# Reading a minibinder's interface with elongation factor P

The target is elongation factor P from Mycoplasmatota: MINVNEFKPGITFEDEGNIYVVLTAQHSKQGRGQANVKAKVKNLRTGSTTLKSYTGGDKVQKAHIEKKPMDYLYNDGSNIILMDQESFEQIEIDVKKVEWELNFLTEGMKILVRQYQNEILDIEIPINIELKVINAPDAVKGNTTTNPQKKVIVETGYELEVPMFIKEGETIIVSSETGKYGGKSSK

The starting design is a helical minibinder of 66 residues: SEEERLREMNRREIHKLLTIIPRLMRERGLSKRQVTENHLRIVHVIKQIPLAEAVEYLREIVRALQ

Folding the sequences together gives this model.
């Protein structure tokens, strides 16, 4: 149990059958009234952000979220297959839970699996991902735009805009947070 | 320590080889069930032998699959 007066960014707790992480917390005391805690929280199962209000001194069940290091092995069409880095045992995660991350997962990538009481919540992948460009159109001459962009496809099938100088076969850095071009790889 | 360093090196090699083997099996046309069953058997074996021997066992498997 944790007192809501202790809420700060990063605290994870269970409430109303959901698992939340505190994004921000505002503590207030209004004259003679009870203290209030207003917390902006993210539901870790749905990804939704909501505002919850608590009376100061209220208690909620603290949620212990484990982050297990794993390797991405492959996608079988319905699940991604991961291997625990310590036990070498395999687990499966439904692709519907990791649809965004699929755009960046490459074989052998080291990731973290977030779990609560053996329930898999999601995965955490590196912020900067090196991806090989597998399809790129030729550069267009005569474009007057200061930094002209073109659409390319990387090895995962993900499509993004990159500068015109990027060519097929090159490895680029893509942000897994924004999906945007982050620079040319030194590889 | 030197002994701990050698253990870490062997564990990293085991980890690398176990990541590669499922891909090699799929490239040879093994089904998901076959890949999973072979992985379980391989893990069972390597947990019963010294790390250095596990590395050599896995290398033989990789060579046989290539």
């Amino acid at each position: 149990m944790i007192n809501v007066n202790e809420f700060k960014p990063g605290i994870t707790f269970e409430d109303e059958g959901n698992i939340y992480v505190v994004l921000t917390a505002q503590h207030s005391k209004q004259g003679r009234g009870q203290a209030n805690v207003k917390a902006k929280v993210k539901n870790l199962r749905t990804g939704s952000t909501t505002l919850k209000s608590y009376t100061g001194g209220d208690k909620v069940q603290k949620a212990h979220i484990e982050k297990k290091p794993m390797d991405y092995l492959y996608n079988d069409g319905s699940n991604i297959i991961l291997m625990d880095q310590e036990s070498f045992e395999q687990i499966e995660i439904d692709v519907k839970k990791v649809e965004w991350e699929l755009n960046f997962l490459t074989e052998g990538m080291k990731i973290l699996v977030r779990q609560y009481q053996n329930e898999i919540l999601d995965i955490e992948i590196p912020i900067n991902i090196e991806l090989k460009v597998i399809n790129a159109p030729d550069a267009v001459k005569g474009n007057t735009t200061t930094n002209p962009q073109k659409k390319v496809i990387v090895e995962t099938g993900y499509e993004l805009e990159v500068p015109m100088f990027i060519k097929e076969g090159e490895t680029i850095i893509v942000s897994s947070e924004t999906g945007k071009y982050g620079g040319k790889s030194s590889k | 320590s030197e002994e701990e360093r050698l253990r870490e090196m062997n564990r990293r090699e085991i980890h690398k080889l176990l990541t590669i083997i499922p891909r090699l099996m799929r490239e040879r046309g093994l089904s998901k069930r076959q890949v999973t069953e072979n992985h379980l058997r391989i893990v069972h074996v390597i947990k019963q032998i010294p790390l250095a021997e596990a590395v050599e066992y896995l290398r033989e498997i990789v060579r046989a699959l290539q």

The site is a set of target strands and their connecting loops. The strands present Leu73, Tyr74, Met83 and Phe88, while the acidic Asp71, Asp76, Glu86, Glu92 and Glu107 lie nearby. The binder meets this surface with its first two helices.

All structures and outcomes here are computed predictions, plausible but untested by experiment. Each mutant is made from the running best, initially the starting design, and compared with it.

## The target-facing side of helix 1

The first mutant changes binder arginine 26 to glutamate, and predicted binding goes down. Arg26 rests against the target's Tyr74, whereas with glutamate the model cannot place the binder reliably. A shorter, negative side chain may cover the ring less well and be unwelcome near an acidic surface, but no dependable structure confirms this.

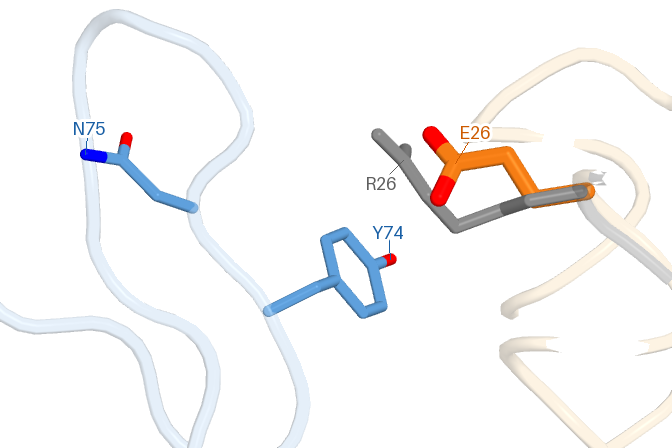
Arginine 26 to glutamate, laid onto the earlier design's pose beside target Tyr74 and Asn75, with the old side chain gray, the new one orange and target residues blue. Throughout, dashed lines are the polar contacts of just the one model drawn; the text goes by what most predictions agree on, which may be fewer bonds.

The binder is next changed from arginine 11 to methionine, and a large gain in predicted binding follows. Arg11 hydrogen-bonds to the backbone of target Glu86; Met11 instead lies against target Phe88, and binder Thr19 gains contact with target Glu107. A flexible, nonpolar side chain probably suits the aromatic ring better than a charged one. This mutant becomes the running best.

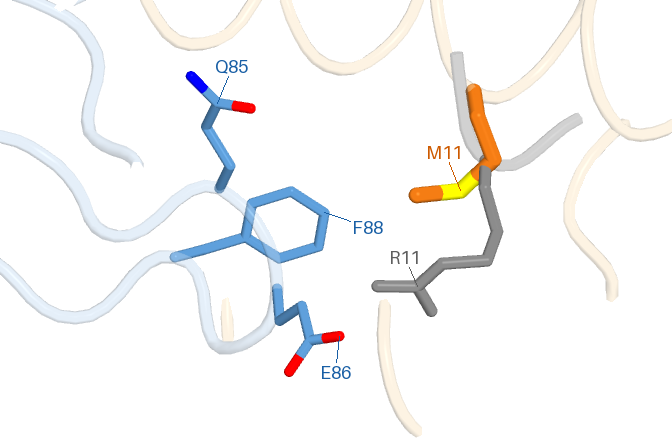
Arginine 11 to methionine, with target Gln85, Glu86 and Phe88.

By the model's reckoning, the threonine 19 to glycine mutant is a far weaker binder than the running best. Thr19 touches target Leu73 and Glu107, while the glycine mutant has no trustworthy bound arrangement. Glycine both removes the side chain and tends to destabilize helices, and either effect could be responsible.

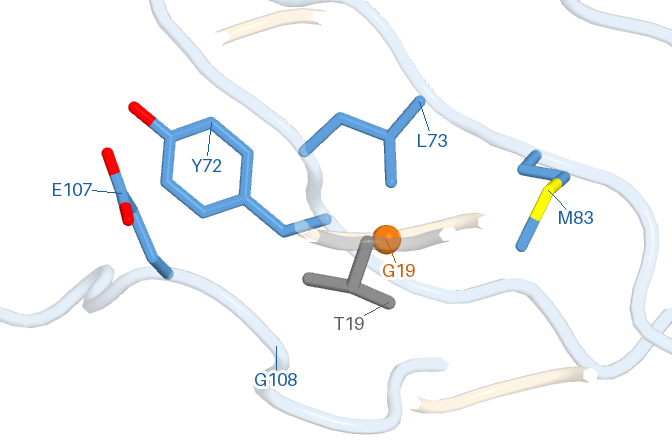
Threonine 19 to glycine, with target Leu73, Glu107 and their neighbours.

Editing histidine 15 to asparagine leaves predicted binding about level. Asn15 keeps the contact with target Gln85 and the hydrogen bond to its backbone, but gives up histidine's hydrogen bond to target Asp71 and its packing against Phe88. Those interactions therefore seem dispensable. The running best keeps His15.

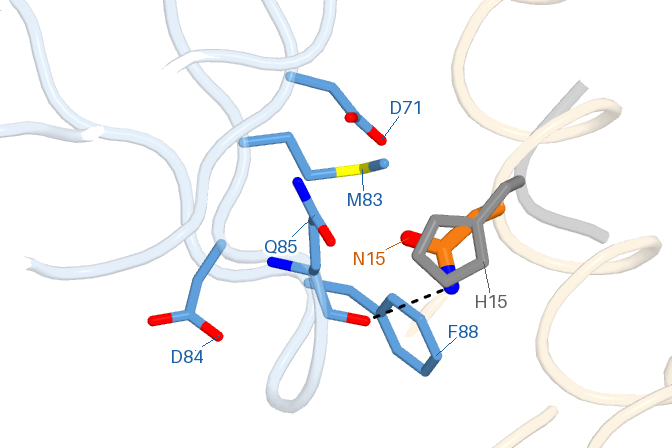
Histidine 15 to asparagine, with target Asp71, Met83, Asp84, Gln85 and Phe88.

## Helices 2 and 3

On helix 2, the edit of leucine 40 to lysine enhances predicted binding. Neither residue makes a lasting contact with the target, so the contacts do not explain the gain. Lysine might suit an exposed position better, or complement the acidic site from a distance. Lys40 joins Met11 in the running best.

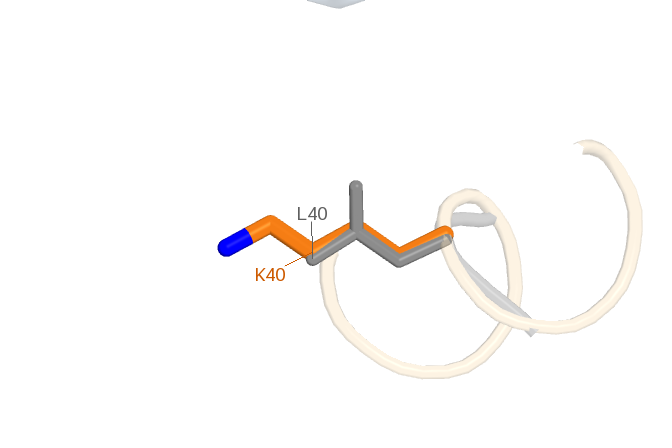
Leucine 40 to lysine, with no target residue near enough to draw.

The alanine 64 to glutamate mutant is modelled to bind about as well as the running best. This helix 3 position has no persistent contact with the target before or after, which may be why the added charge matters little. The edit is not carried forward.

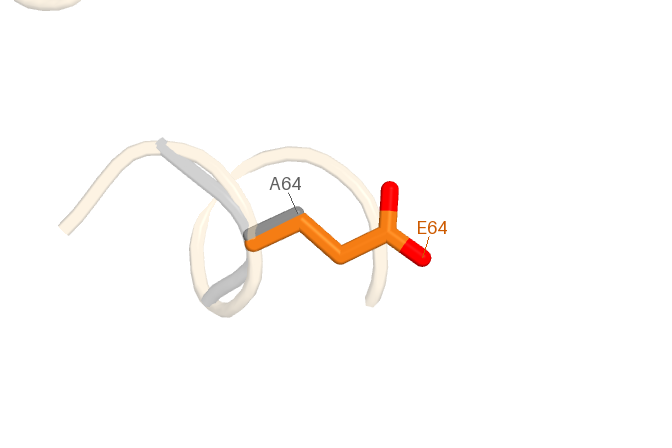
Alanine 64 to glutamate, with no target residue near enough to draw.

Back on helix 2, changing lysine 32 to tyrosine sends predicted binding downward. Lys32 forms salt bridges with target Asp76 and Glu92. Tyr32 instead lies against target Tyr74 and Asp76 and hydrogen-bonds to the backbone of Asn75. Nearby, binder Thr36 gains a hydrogen bond to Tyr74, while binder Arg26 loses its contact with that ring. The bulky tyrosine may disturb the arrangement around Tyr74 by more than its new contacts repay. Lys32 stays.

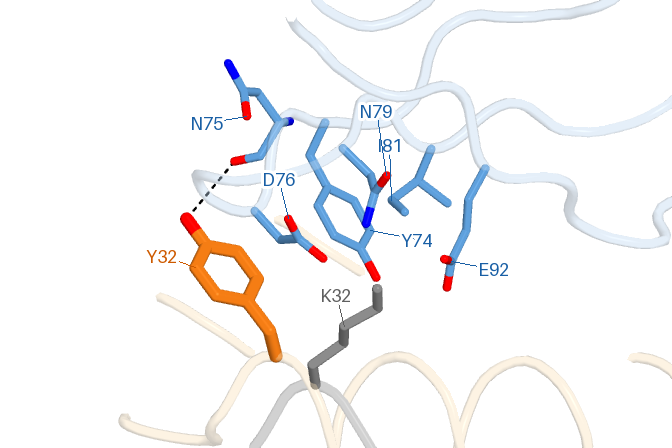
Lysine 32 to tyrosine, with target Tyr74, Asn75, Asp76 and Glu92 among the residues shown.

## The middle of helix 1

The binder is changed from leucine 18 to glutamate, and predicted binding is severely impaired. Leu18 sits against target Met83 and Phe88, whereas Glu18 only grazes Met83. The effect spreads along the helix: binder His15 loses its hydrogen bond to target Asp71, and binder Thr19 and Arg23 lose their packing against target Glu107. A carboxylate is costly to remove from water and probably cannot reproduce leucine's fit on this nonpolar patch.

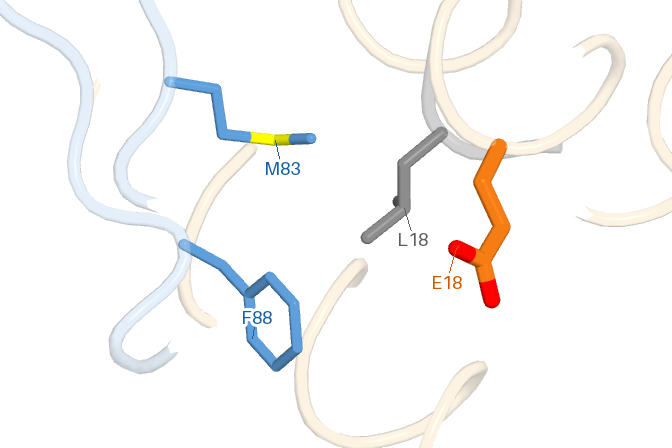
Leucine 18 to glutamate, with target Met83 and Phe88.

By the model's reckoning, the leucine 18 to valine mutant binds far more weakly than the running best. Val18 still touches target Met83 and Phe88, so the identity of its partners does not explain the drop. Valine is shorter, branches next to the backbone and is less favorable in a helix. The position seems to need leucine's reach and shape as well as its hydrophobicity, and Leu18 stays.

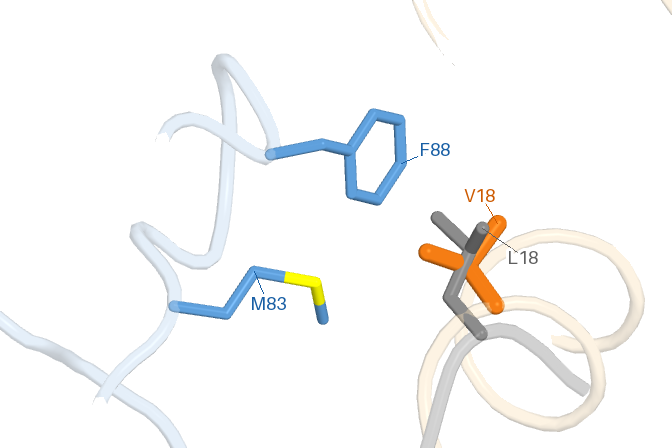
Leucine 18 to valine, with target Met83 and Phe88.

With the edit of histidine 15 to arginine, predicted binding moves upward. Like asparagine, arginine keeps the interactions with target Gln85 and gives up those with Asp71 and Phe88. It also reaches target Met83 and forms a salt bridge with Glu86. These additions plausibly outweigh its closeness to the positive charge of target Lys110. Arg15 enters the running best alongside Met11 and Lys40.

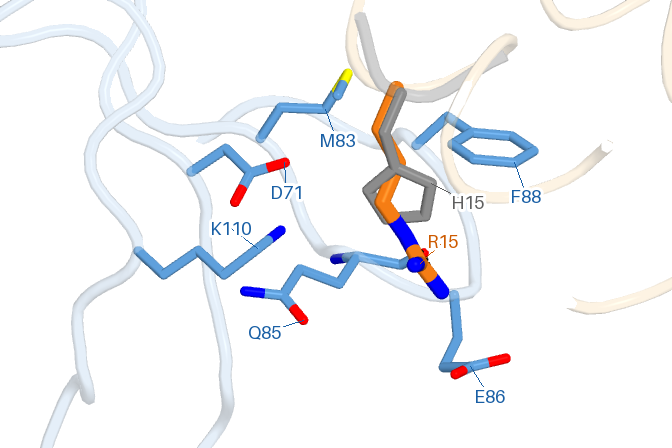
Histidine 15 to arginine, with target Asp71, Met83, Gln85, Glu86, Phe88 and Lys110.

Changing isoleucine 20 to threonine has no clear net effect on predicted binding. Both side chains merely brush target Glu107, so a smaller, more polar residue seems to have little to gain or lose here. Ile20 is retained.

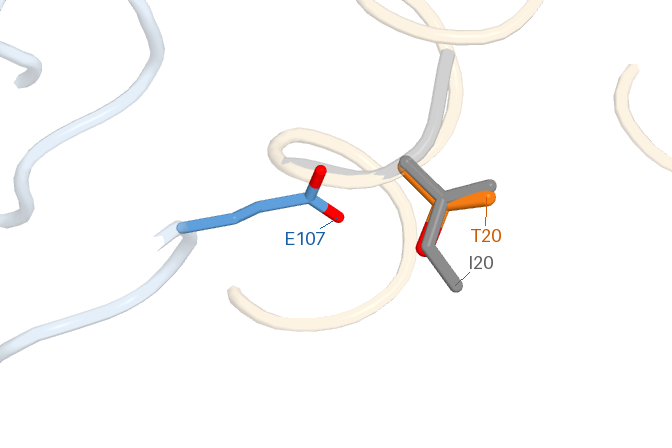
Isoleucine 20 to threonine, with target Glu107.

The threonine 19 to valine mutant is expected to be about as good a binder as the running best. Valine replaces threonine's hydroxyl with a methyl group, keeps the contacts with target Leu73 and Glu107, and adds Asp71 and Gly108. Meanwhile binder Arg15 loses contact with target Met83. The changes may offset each other, and the hydroxyl appears unnecessary. Thr19 remains.

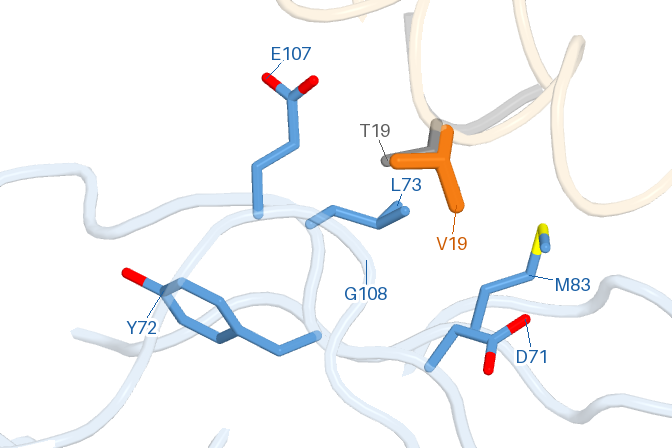
Threonine 19 to valine, with target Asp71, Leu73, Glu107 and Gly108 among the residues shown.

## Across the face of helices 1 and 2

For the edit of lysine 32 to valine, predicted binding holds roughly steady. In the running best, Lys32 pairs with target Asp76 and Glu92 and leans on Ile81; Val32 simply touches Asp76. The salt bridges thus seem to add little overall, as is common where water competes for the charges. This suggests that tyrosine's earlier penalty comes from its bulk more than from the missing charge. The running best keeps lysine.

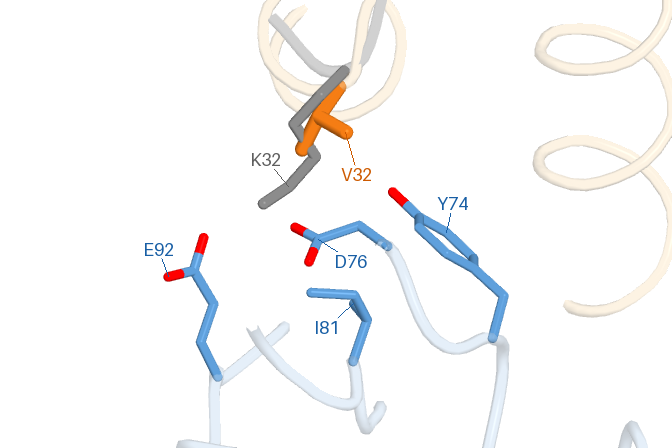
Lysine 32 to valine, with target Tyr74, Asp76, Ile81 and Glu92.

On helix 1, the binder is changed from isoleucine 14 to phenylalanine, which impairs predicted binding. Either residue contacts target Phe88. With Phe14, however, binder Met11 comes away from that ring, and binder Arg15 loses both its contact with target Met83 and its hydrogen bond to the Gln85 backbone. The larger side chain probably crowds its neighbours out of position. Ile14 stays.

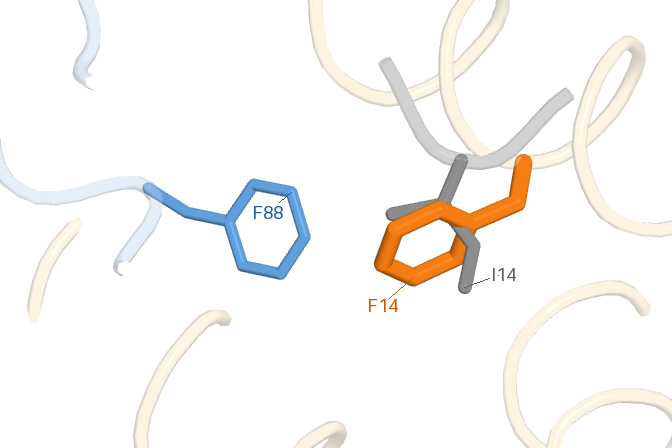
Isoleucine 14 to phenylalanine, with target Phe88.

By the model's reckoning, the threonine 19 to isoleucine mutant roughly matches the running best. Like valine, Ile19 keeps target Leu73 and Glu107 and extends to Asp71 and Gly108. Binder Arg15 also no longer sits close to target Lys110, yet no clear benefit results. Position 19 seems to accept several branched side chains without rewarding extra size, and the edit is not kept.

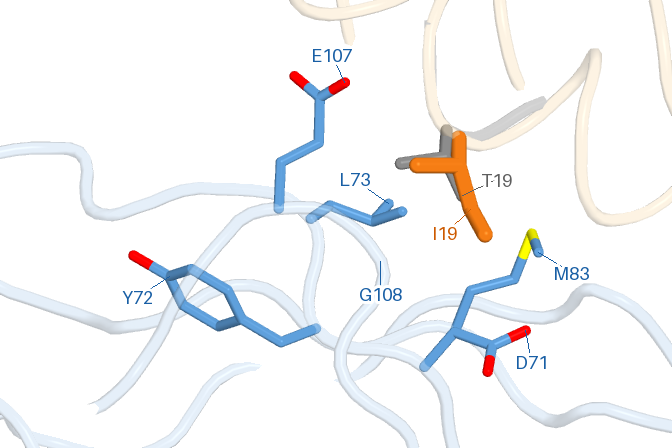
Threonine 19 to isoleucine, with target Asp71, Leu73, Glu107 and Gly108 among the residues shown.

## The whole interface

The overall best design carries arginine 11 to methionine, histidine 15 to arginine and leucine 40 to lysine. It is predicted to bind far better than the start, and its interface is modelled with confidence.

Its sequence is: SEEERLREMNMREIRKLLTIIPRLMRERGLSKRQVTENHKRIVHVIKQIPLAEAVEYLREIVRALQ

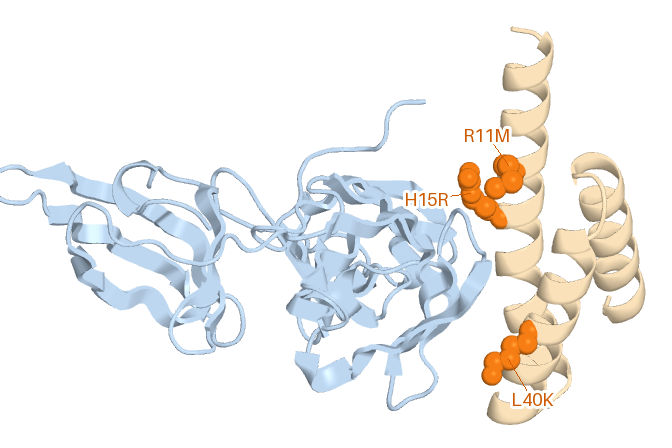
The final complex, with the target pale blue, the binder pale orange and the side chains that differ from the start as orange spheres.

The predictions favor a closely fitted nonpolar surface over target Met83 and Phe88, with leucine at binder position 18, isoleucine at 14 and methionine at 11. Binder His39, Val43 and Ile46 also cover this patch, though no mutant tests them. At position 15 they favor arginine, which reaches target Gln85 and the acidic Glu86.

Against target Leu73, binder position 19 does about equally well with threonine, valine or isoleucine. Target Tyr74 is covered by binder Arg26, preferred over glutamate, and by the untested Pro22 and Val35. Binder position 32 accepts lysine or valine, position 40 favors lysine over leucine without any steady contact, and positions 20 and 64 tolerate the edits tried.

The predictions argue against glutamate at 18 or 26, against shrinking position 18 to valine or 19 to glycine, and against the aromatic rings tried at 14 and 32, which appear to cost neighbouring residues their contacts.